# Tuning a helical minibinder against phosphoglycolate phosphatase

The site on this phosphoglycolate phosphatase, from an unclassified Bdellovibrionales bacterium, posed a problem of mixed chemistry. Leucine, methionine and valine lay among acidic and basic side chains, so a binder had to cover greasy surface without stranding charges.

Target sequence: MKRFAHWVFDLDGTVLDSSRFYELTLKEILPEFGITPGKEEINRAYKYFNPDDYFATFGFDAAKIKYAVQRLVAKNMEYADQIPAYEGIENLLVYLIDRDVEVTAWTGRELLSATKILDSTGLRKHFKTCVGRTCVTKNKPHPDGLLKILSDFNRHSDDVVMIGDHEYDMRGAQAAKVTGISVNWEGRVKPHVQSLAAHHFDKVAELHRWATNIYG

Starting binder, 68 residues: MLSKKRIKEIFKENLDTFEYAMEEVDKELEKAWKNGDDERFIEIFIDNVEELFNSFYALLKKEEKKEE

The two are predicted to dock like this:
């Protein structure tokens, strides 16, 4: 089995059990723009990964999109100390670090709220760095954030694995020539995402067992 | 309703978190500076200063709600 020196983790949906808080955030900010947050409006957010694209679906112009994203970011910070990690994730991170595997994060979330969540969950110490949406010009599925991690750590793409739950994680990994692993803790991940990944796991324990088969 | 003392406390409570995040931003500013990429330097600076301000303000508003 291939021995990767460096694991890159997505946060929301992979490390952080955050979907409920994202839905709460939308339920609170959409009315500020005269939009009633029904099921359709909330579920649309799972399709439109980039918040700019999401708000554009309501016909907002560029200035209104910018303001809506600022409101989203502020609300994300308000909830940051309440977002939990998925059960078993810290044990996996500790296991990898004990085997001298580098652990970093690449998230579509803005950096400050991502960092606050990692601090509040006690996970920040496990991540050598976190690359957030605000660290790069081009977000997922563009590989910019992953290429930044490769460059900063002097890694060949063959030595790195990307762990994520979204199509954009897998497409970003492919574009950077990094092995992608898709995860599906909540059963939301569509089959086509799994087809983009080299490996797929439905439970944190399965991913951890896969790691123990590699590193002992 | 939030006192000056409480505002200062919230700032200090979050200082390590903000510093951790800003170290990554500083790396990107240094790269843009070194490359002579003025447009990217300004973009990084403005975007992250805006985020820092909005995030701190959100934390103050959250605390204000608790005291009401």
């Amino acid at each position: 089995m291939k021995r990767f020196a460096h694991w890159v983790f997505d946060l929301d949906g992979t490390v952080l059990d955050s979907s409920r808080f994202y839905e709460l955030t939308l339920k609170e900010i959409l009315p500020e723009f005269g939009i009633t947050p029904g099921k359709e409006e909330i579920n649309r957010a799972y399709k439109y990964f980039n918040p700019d694209d999401y708000f554009a679906t309501f016909g907002f112009d560029a200035a209104k999109i910018k303001y809506a994203v600022q409101r989203l970011v502020a609300k994300n910070m308000e909830y940051a100390d309440q977002i939990p990690a998925y059960e078993g994730i810290e044990n996996l991170l500790v296991y990898l670090i004990d085997r001298d595997v580098e652990v970093t994060a690449w998230t579509g979330r803005e950096l400050l709220s991502a960092t606050k969540i990692l601090d509040s969950t006690g996970l920040r110490k496990h991540f050598k760095t976190c690359v957030g949406r605000t660290c790069v010009t081009k977000n997922k599925p563009h590989p910019d954030g992953l290429l930044k991690i490769l460059s900063d750590f002097n890694r060949h793409s063959d030595d790195v694995v990307m762990i994520g739950d979204h199509e954009y994680d897998m497409r970003g990994a492919q574009a950077a020539k990094v092995t992608g692993i898709s995860v599906n803790w909540e059963g939301r991940v569509k089959p086509h995402v799994q087809s983009l990944a080299a490996h797929h796991f439905d439970k944190v324990a399965e991913l951890h067992r896969w790691a123990t088969n590699i590193y002992g | 309703m939030l006192s000056k003392k409480r505002i200062k406390e919230i700032f200090k409570e979050n200082l390590d978190t903000f510093e951790y995040a800003m170290e990554e931003v500083d790396k990107e500013l240094e790269k843009a500076w070194k490359n002579g990429d003025d447009e990217r330097f300004i973009e990084i600076f403005i975007d992250n200063v805006e985020e820092l301000f909005n995030s701190f303000y959100a934390l103050l508003k959250k605390e204000e709600k608790k005291e009401e």

All structures and outcomes here came from computation, and none from experiment. Each variant was compared with its parent, the best design up to that point. The starting binder had no reliably modelled binding mode.

## Asp16 to Asn, Val25 to Pro, Glu28 to Leu

With asparagine in place of Asp16, proline in place of Val25 and leucine in place of Glu28, the target was predicted to find the binder a looser partner. Neither design docked convincingly. Proline may have disrupted the first helix, but its effect was not isolated.

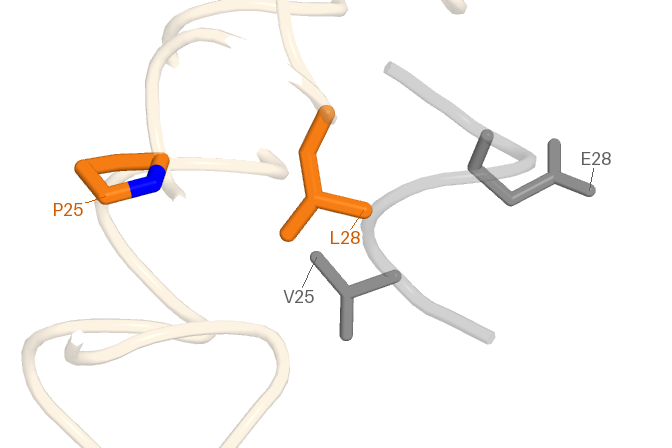
Pro25 and Leu28, with the old binder overlaid on the new pose, old side chains gray, new ones orange, and no target residue (otherwise blue) near enough to draw. The close-ups each come from a single predicted structure, whose polar contacts are dashed; the description keeps to bonds found in a majority of the models.

## Ala21 to Met

The complex bearing methionine in place of Ala21 was likely looser than the parent's. This first-helix substitution added bulk, but without a trustworthy pose the cause stayed unclear.

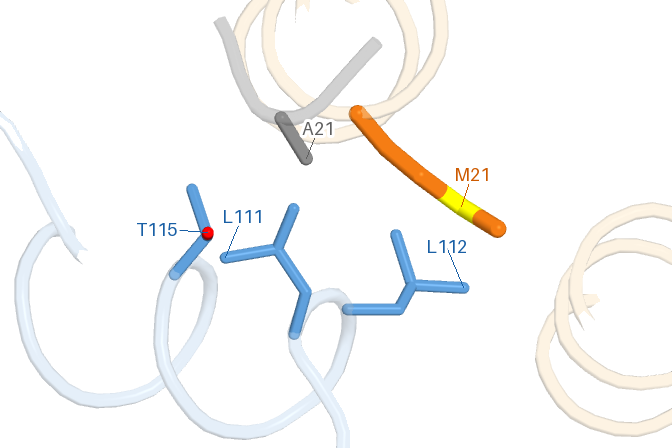
Methionine in place of Ala21, with target Leu111, Leu112 and Thr115.

## Leu52 to Ile

Due to isoleucine in place of Leu52, the modelled interaction was undermined. Docking remained uncertain. Isoleucine branches nearer the backbone, which may have suited the second helix less well.

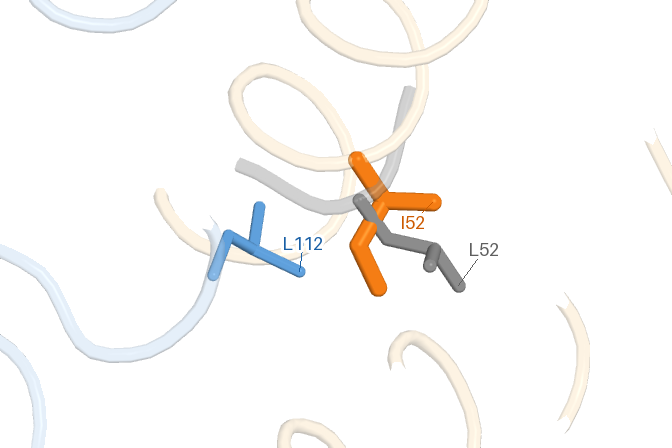
Isoleucine in place of Leu52, with target Leu112.

## Lys62 to Arg

There was reason to expect that arginine in place of Lys62 made binding weaker. The positive charge on the second helix was preserved, and no dependable contacts explained the loss. The starting design remained the parent.

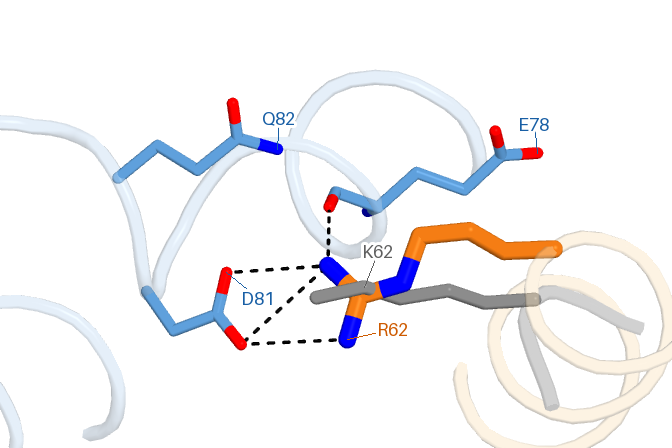
Arginine in place of Lys62, with target Glu78, Asp81 and Gln82.

## Asn48 to Phe

Taken alone, the variant with phenylalanine in place of Asn48 was predicted to bind more tightly than the parent. A well-defined pose emerged, with the ring on the second helix resting against the target's Leu112 and Thr134. It probably covered that leucine better than a small polar amide could. Phe48 was carried forward.

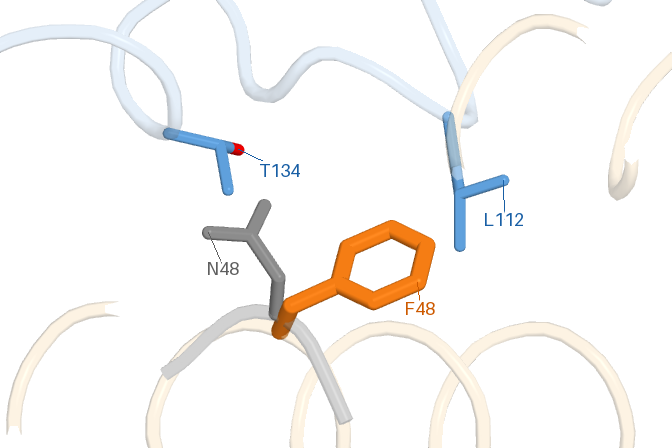
Phenylalanine in place of Asn48, with target Leu112 and Thr134.

## Glu19 to Ala

With alanine in place of Glu19, the target was expected to find the binder a tighter partner. Neither side chain made lasting contact with the target, so the benefit may have been indirect, perhaps from alanine stabilizing the first helix. Ala19 was kept.

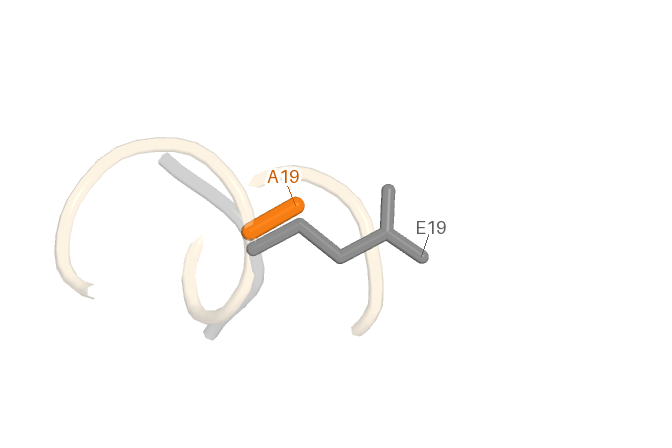
Alanine in place of Glu19, with no target residue near enough to draw.

## Glu50 to Lys, Leu52 to Met, Leu59 to Gln

The complex bearing lysine in place of Glu50, methionine in place of Leu52 and glutamine in place of Leu59 was likely far looser. In the parent, Glu50 formed a salt bridge with target Lys66, while Leu52 and Leu59 lay against target Leu112 and Met77, respectively. The variant lost its defined pose. Charge repulsion and poorer hydrophobic packing were both plausible causes.

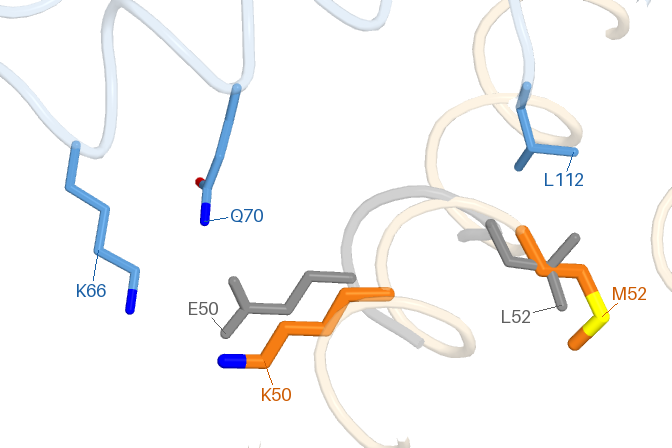
Lys50 and Met52, overlaid on the earlier design's pose, with target Lys66, Gln70 and Leu112.

## Lys31 to Ile, Glu51 to Lys, Leu52 to Phe

Due to isoleucine in place of Lys31, lysine in place of Glu51 and phenylalanine in place of Leu52, the modelled interaction was severely undermined. Glu51 had nestled among target Glu110, Leu112 and Thr134, hydrogen bonding to Thr134 and the backbone of Leu111 and Leu112. Lysine cannot accept hydrogen bonds as a carboxylate does, making it a suspect, though Phe52 could also have crowded target Leu112. Removing Lys31 from beside the like-charged target Lys148 did not save the pose.

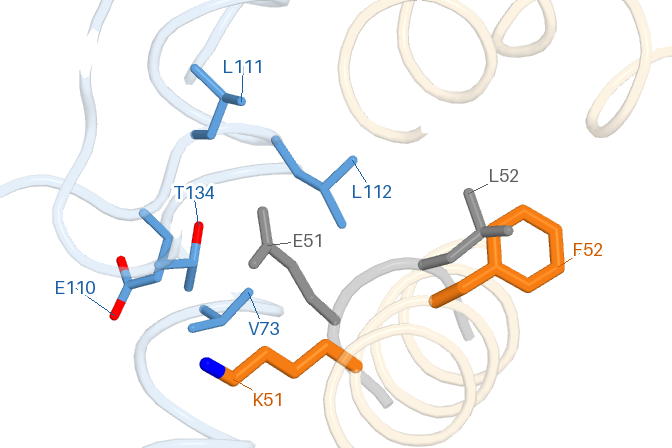
Lys51 and Phe52, with target Val73, Glu110, Leu111, Leu112 and Thr134.

## Ser55 to Asn

There was reason to expect that asparagine in place of Ser55 made binding much weaker. Serine had sat against target Met77, and this substitution alone left the binder without a credible pose. The larger amide probably did not fit that close, greasy spot. The Phe48 and Ala19 design remained the parent.

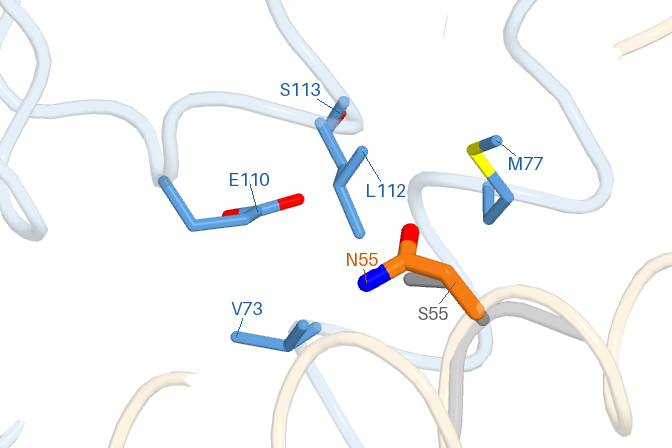
Asparagine in place of Ser55, with target Val73, Met77, Glu110, Leu112 and Ser113.

## Asn54 to Gln

Taken alone, the variant with glutamine in place of Asn54 was predicted to bind about as tightly as the parent. Asparagine had only grazed target Gln70, Val73 and Ala74, whereas the longer glutamine settled against them. The added contact brought no evident benefit and was not kept.

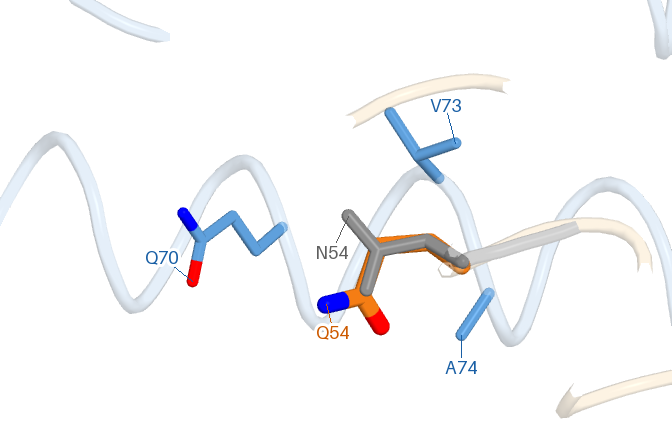
Glutamine in place of Asn54, with target Gln70, Val73 and Ala74.

## Glu43 to Lys

With lysine in place of Glu43, the target was predicted to find the binder a tighter partner. Glutamate had made no persistent contact, but lysine leaned on target Thr137. Nearby, binder Arg40 traded a hydrogen bond to the backbone of target Val136 for a salt bridge with target Asp144. These gains apparently outweighed binder Glu28 approaching the like-charged target Asp152. Lys43 was carried forward.

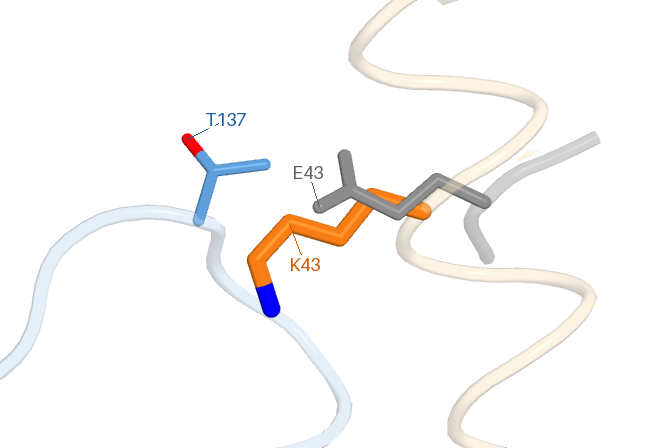
Lysine in place of Glu43, with target Thr137.

## Thr17 to Val, Glu24 to Ile, Asn54 to Met

The complex bearing valine in place of Thr17, isoleucine in place of Glu24 and methionine in place of Asn54 was likely tighter. Valine kept threonine's contact with target Thr115 and Lys116 and touched Asp119 instead of hydrogen bonding to it. Position 24 exchanged a hydrogen bond to target Thr129 for packing against Leu111, and Met54 rested on target Gln70.

Binder Ile44 also reached target Cys135, although binder Tyr20 lost its hydrogen bond to the target's Cys130 backbone and binder Arg40 neared the positive target Lys148. Greater nonpolar coverage plausibly helped, but no substitution could be credited individually. All three were kept.

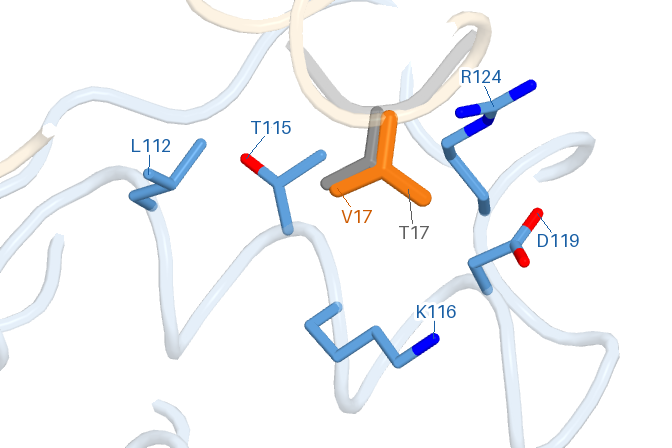
Valine in place of Thr17, with target Leu112, Thr115, Lys116, Asp119 and Arg124.

## Ala58 to Gly

With glycine in place of Ala58, the modelled interaction was essentially undisturbed. Alanine had packed against target Ala74 and Met77, while glycine only brushed Ala74 and Glu78. Binder Ile44 left target Cys135, and binder Lys62 lost its hydrogen bond to the target's Glu78 backbone. These contacts seemed dispensable, but the parent was retained.

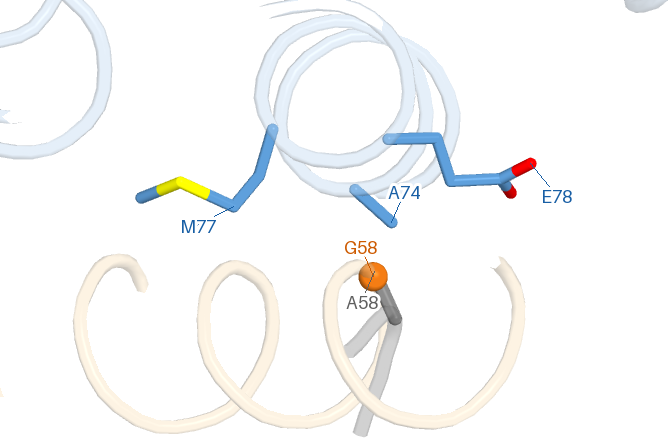
Glycine in place of Ala58, with target Ala74, Met77 and Glu78.

## Asp38 to Lys

There was reason to expect that lysine in place of Asp38 made binding neither stronger nor weaker. Neither residue engaged the target from this second-helix position. Binder Lys43 and Ile44 slipped off target Thr137 and Cys135 at no apparent cost, and Asp38 stayed.

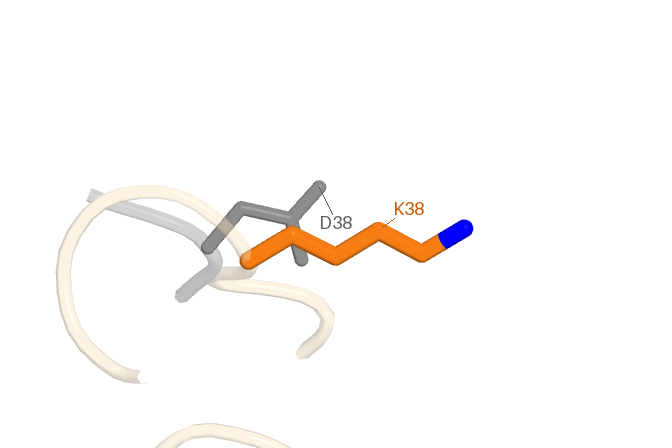
Lysine in place of Asp38, with no target residue near enough to draw.

## Val17 to Ile

Taken alone, the variant with isoleucine in place of Val17 was predicted to match the parent's affinity. Both side chains lay against target Thr115, Lys116 and Asp119, suggesting that valine already covered the useful surface. Binder Ile44 additionally touched target Thr137, but Val17 was retained.

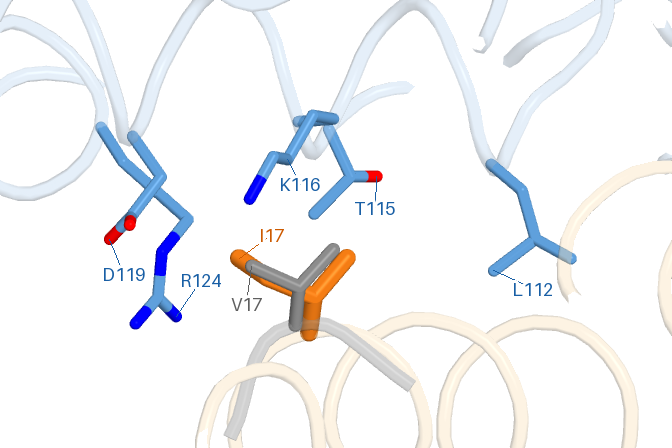
Isoleucine in place of Val17, with target Leu112, Thr115, Lys116, Asp119 and Arg124.

## Ala21 to Gly, Asp26 to Ser, Ile46 to Asp, Tyr57 to Leu

With glycine in place of Ala21, serine in place of Asp26, aspartate in place of Ile46 and leucine in place of Tyr57, the target was expected to find the binder a tighter partner. Glycine only skimmed target Leu111 and Leu112, where alanine had packed, and the other positions made no sustained contact before or after. Binder Tyr20 regained its hydrogen bond to the target's Cys130 backbone. A smaller residue 21 may have let the helix settle, consistent with methionine's poor showing, but this was not isolated. All four were carried forward.

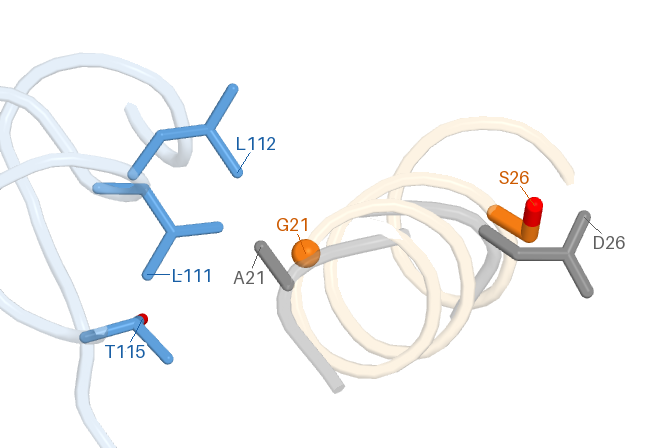
Gly21 and Ser26, with target Leu111, Leu112 and Thr115.

## Lys61 to Glu

The complex bearing glutamate in place of Lys61 was likely no different from the parent's. Neither side chain held on to the target, which probably explained the tolerance for charge reversal. Binder Val17 lost contact with target Asp119, and the substitution was not adopted.

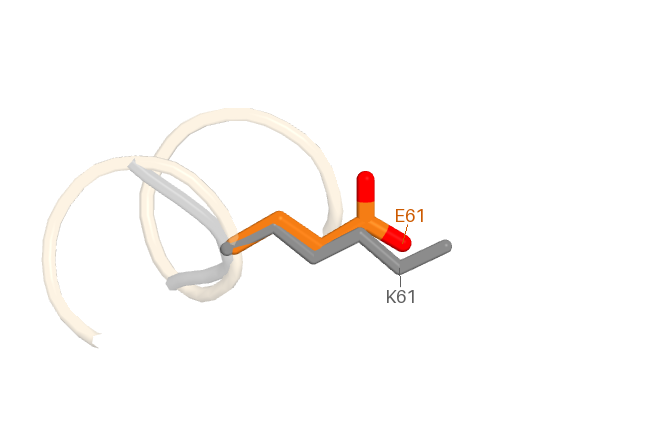
Glutamate in place of Lys61, with no target residue near enough to draw.

## What the target wanted from a binder

The best design combined Val17, Ala19, Gly21, Ile24, Ser26, Lys43, Asp46, Phe48, Met54 and Leu57. It docked convincingly and was predicted to bind far better than the start.

Final binder: MLSKKRIKEIFKENLDVFAYGMEIVSKELEKAWKNGDDERFIKIFDDFVEELFMSFLALLKKEEKKEE

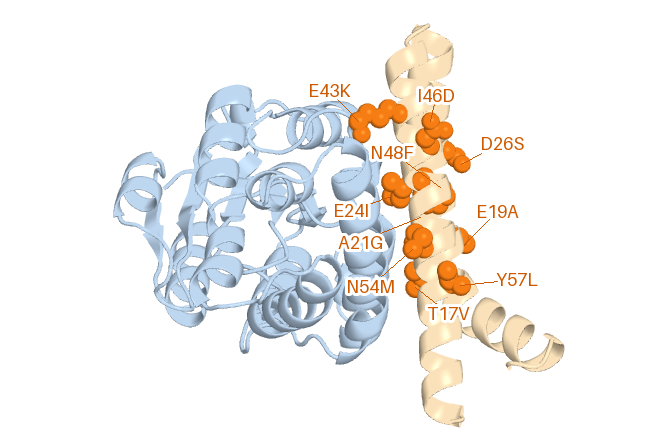
The final complex, with the target pale blue, the binder pale orange and side chains differing from the start as orange spheres.

The predictions favored hydrophobic cover for the target's Leu111 and Leu112, supplied by binder Phe18, Ile24, Leu52 and the aromatic Phe48. Binder Glu51 provided a carboxylate for the neighboring backbone. Target Met77 was met by a small residue at binder position 55, alongside Ala58 and Leu59, while valine and isoleucine served equally at position 17.

Around that core, the models paired complementary charges: binder Glu28 with target Lys148, Lys31 with Asp152, Arg40 with Asp144, Glu50 with Lys66, Lys62 with Asp81 and Lys65 with Glu78. They also preferred lysine to glutamate at binder position 43.

The predictions argued most clearly against enlarging Ser55 to asparagine. Methionine at 21, isoleucine at 52 and arginine at 62 also fared poorly, though before any pose was established. Reversing Glu50 or Glu51 looked risky but was only tried alongside other substitutions, and reversing the charge at the non-contacting positions 38 and 61 offered no predicted gain.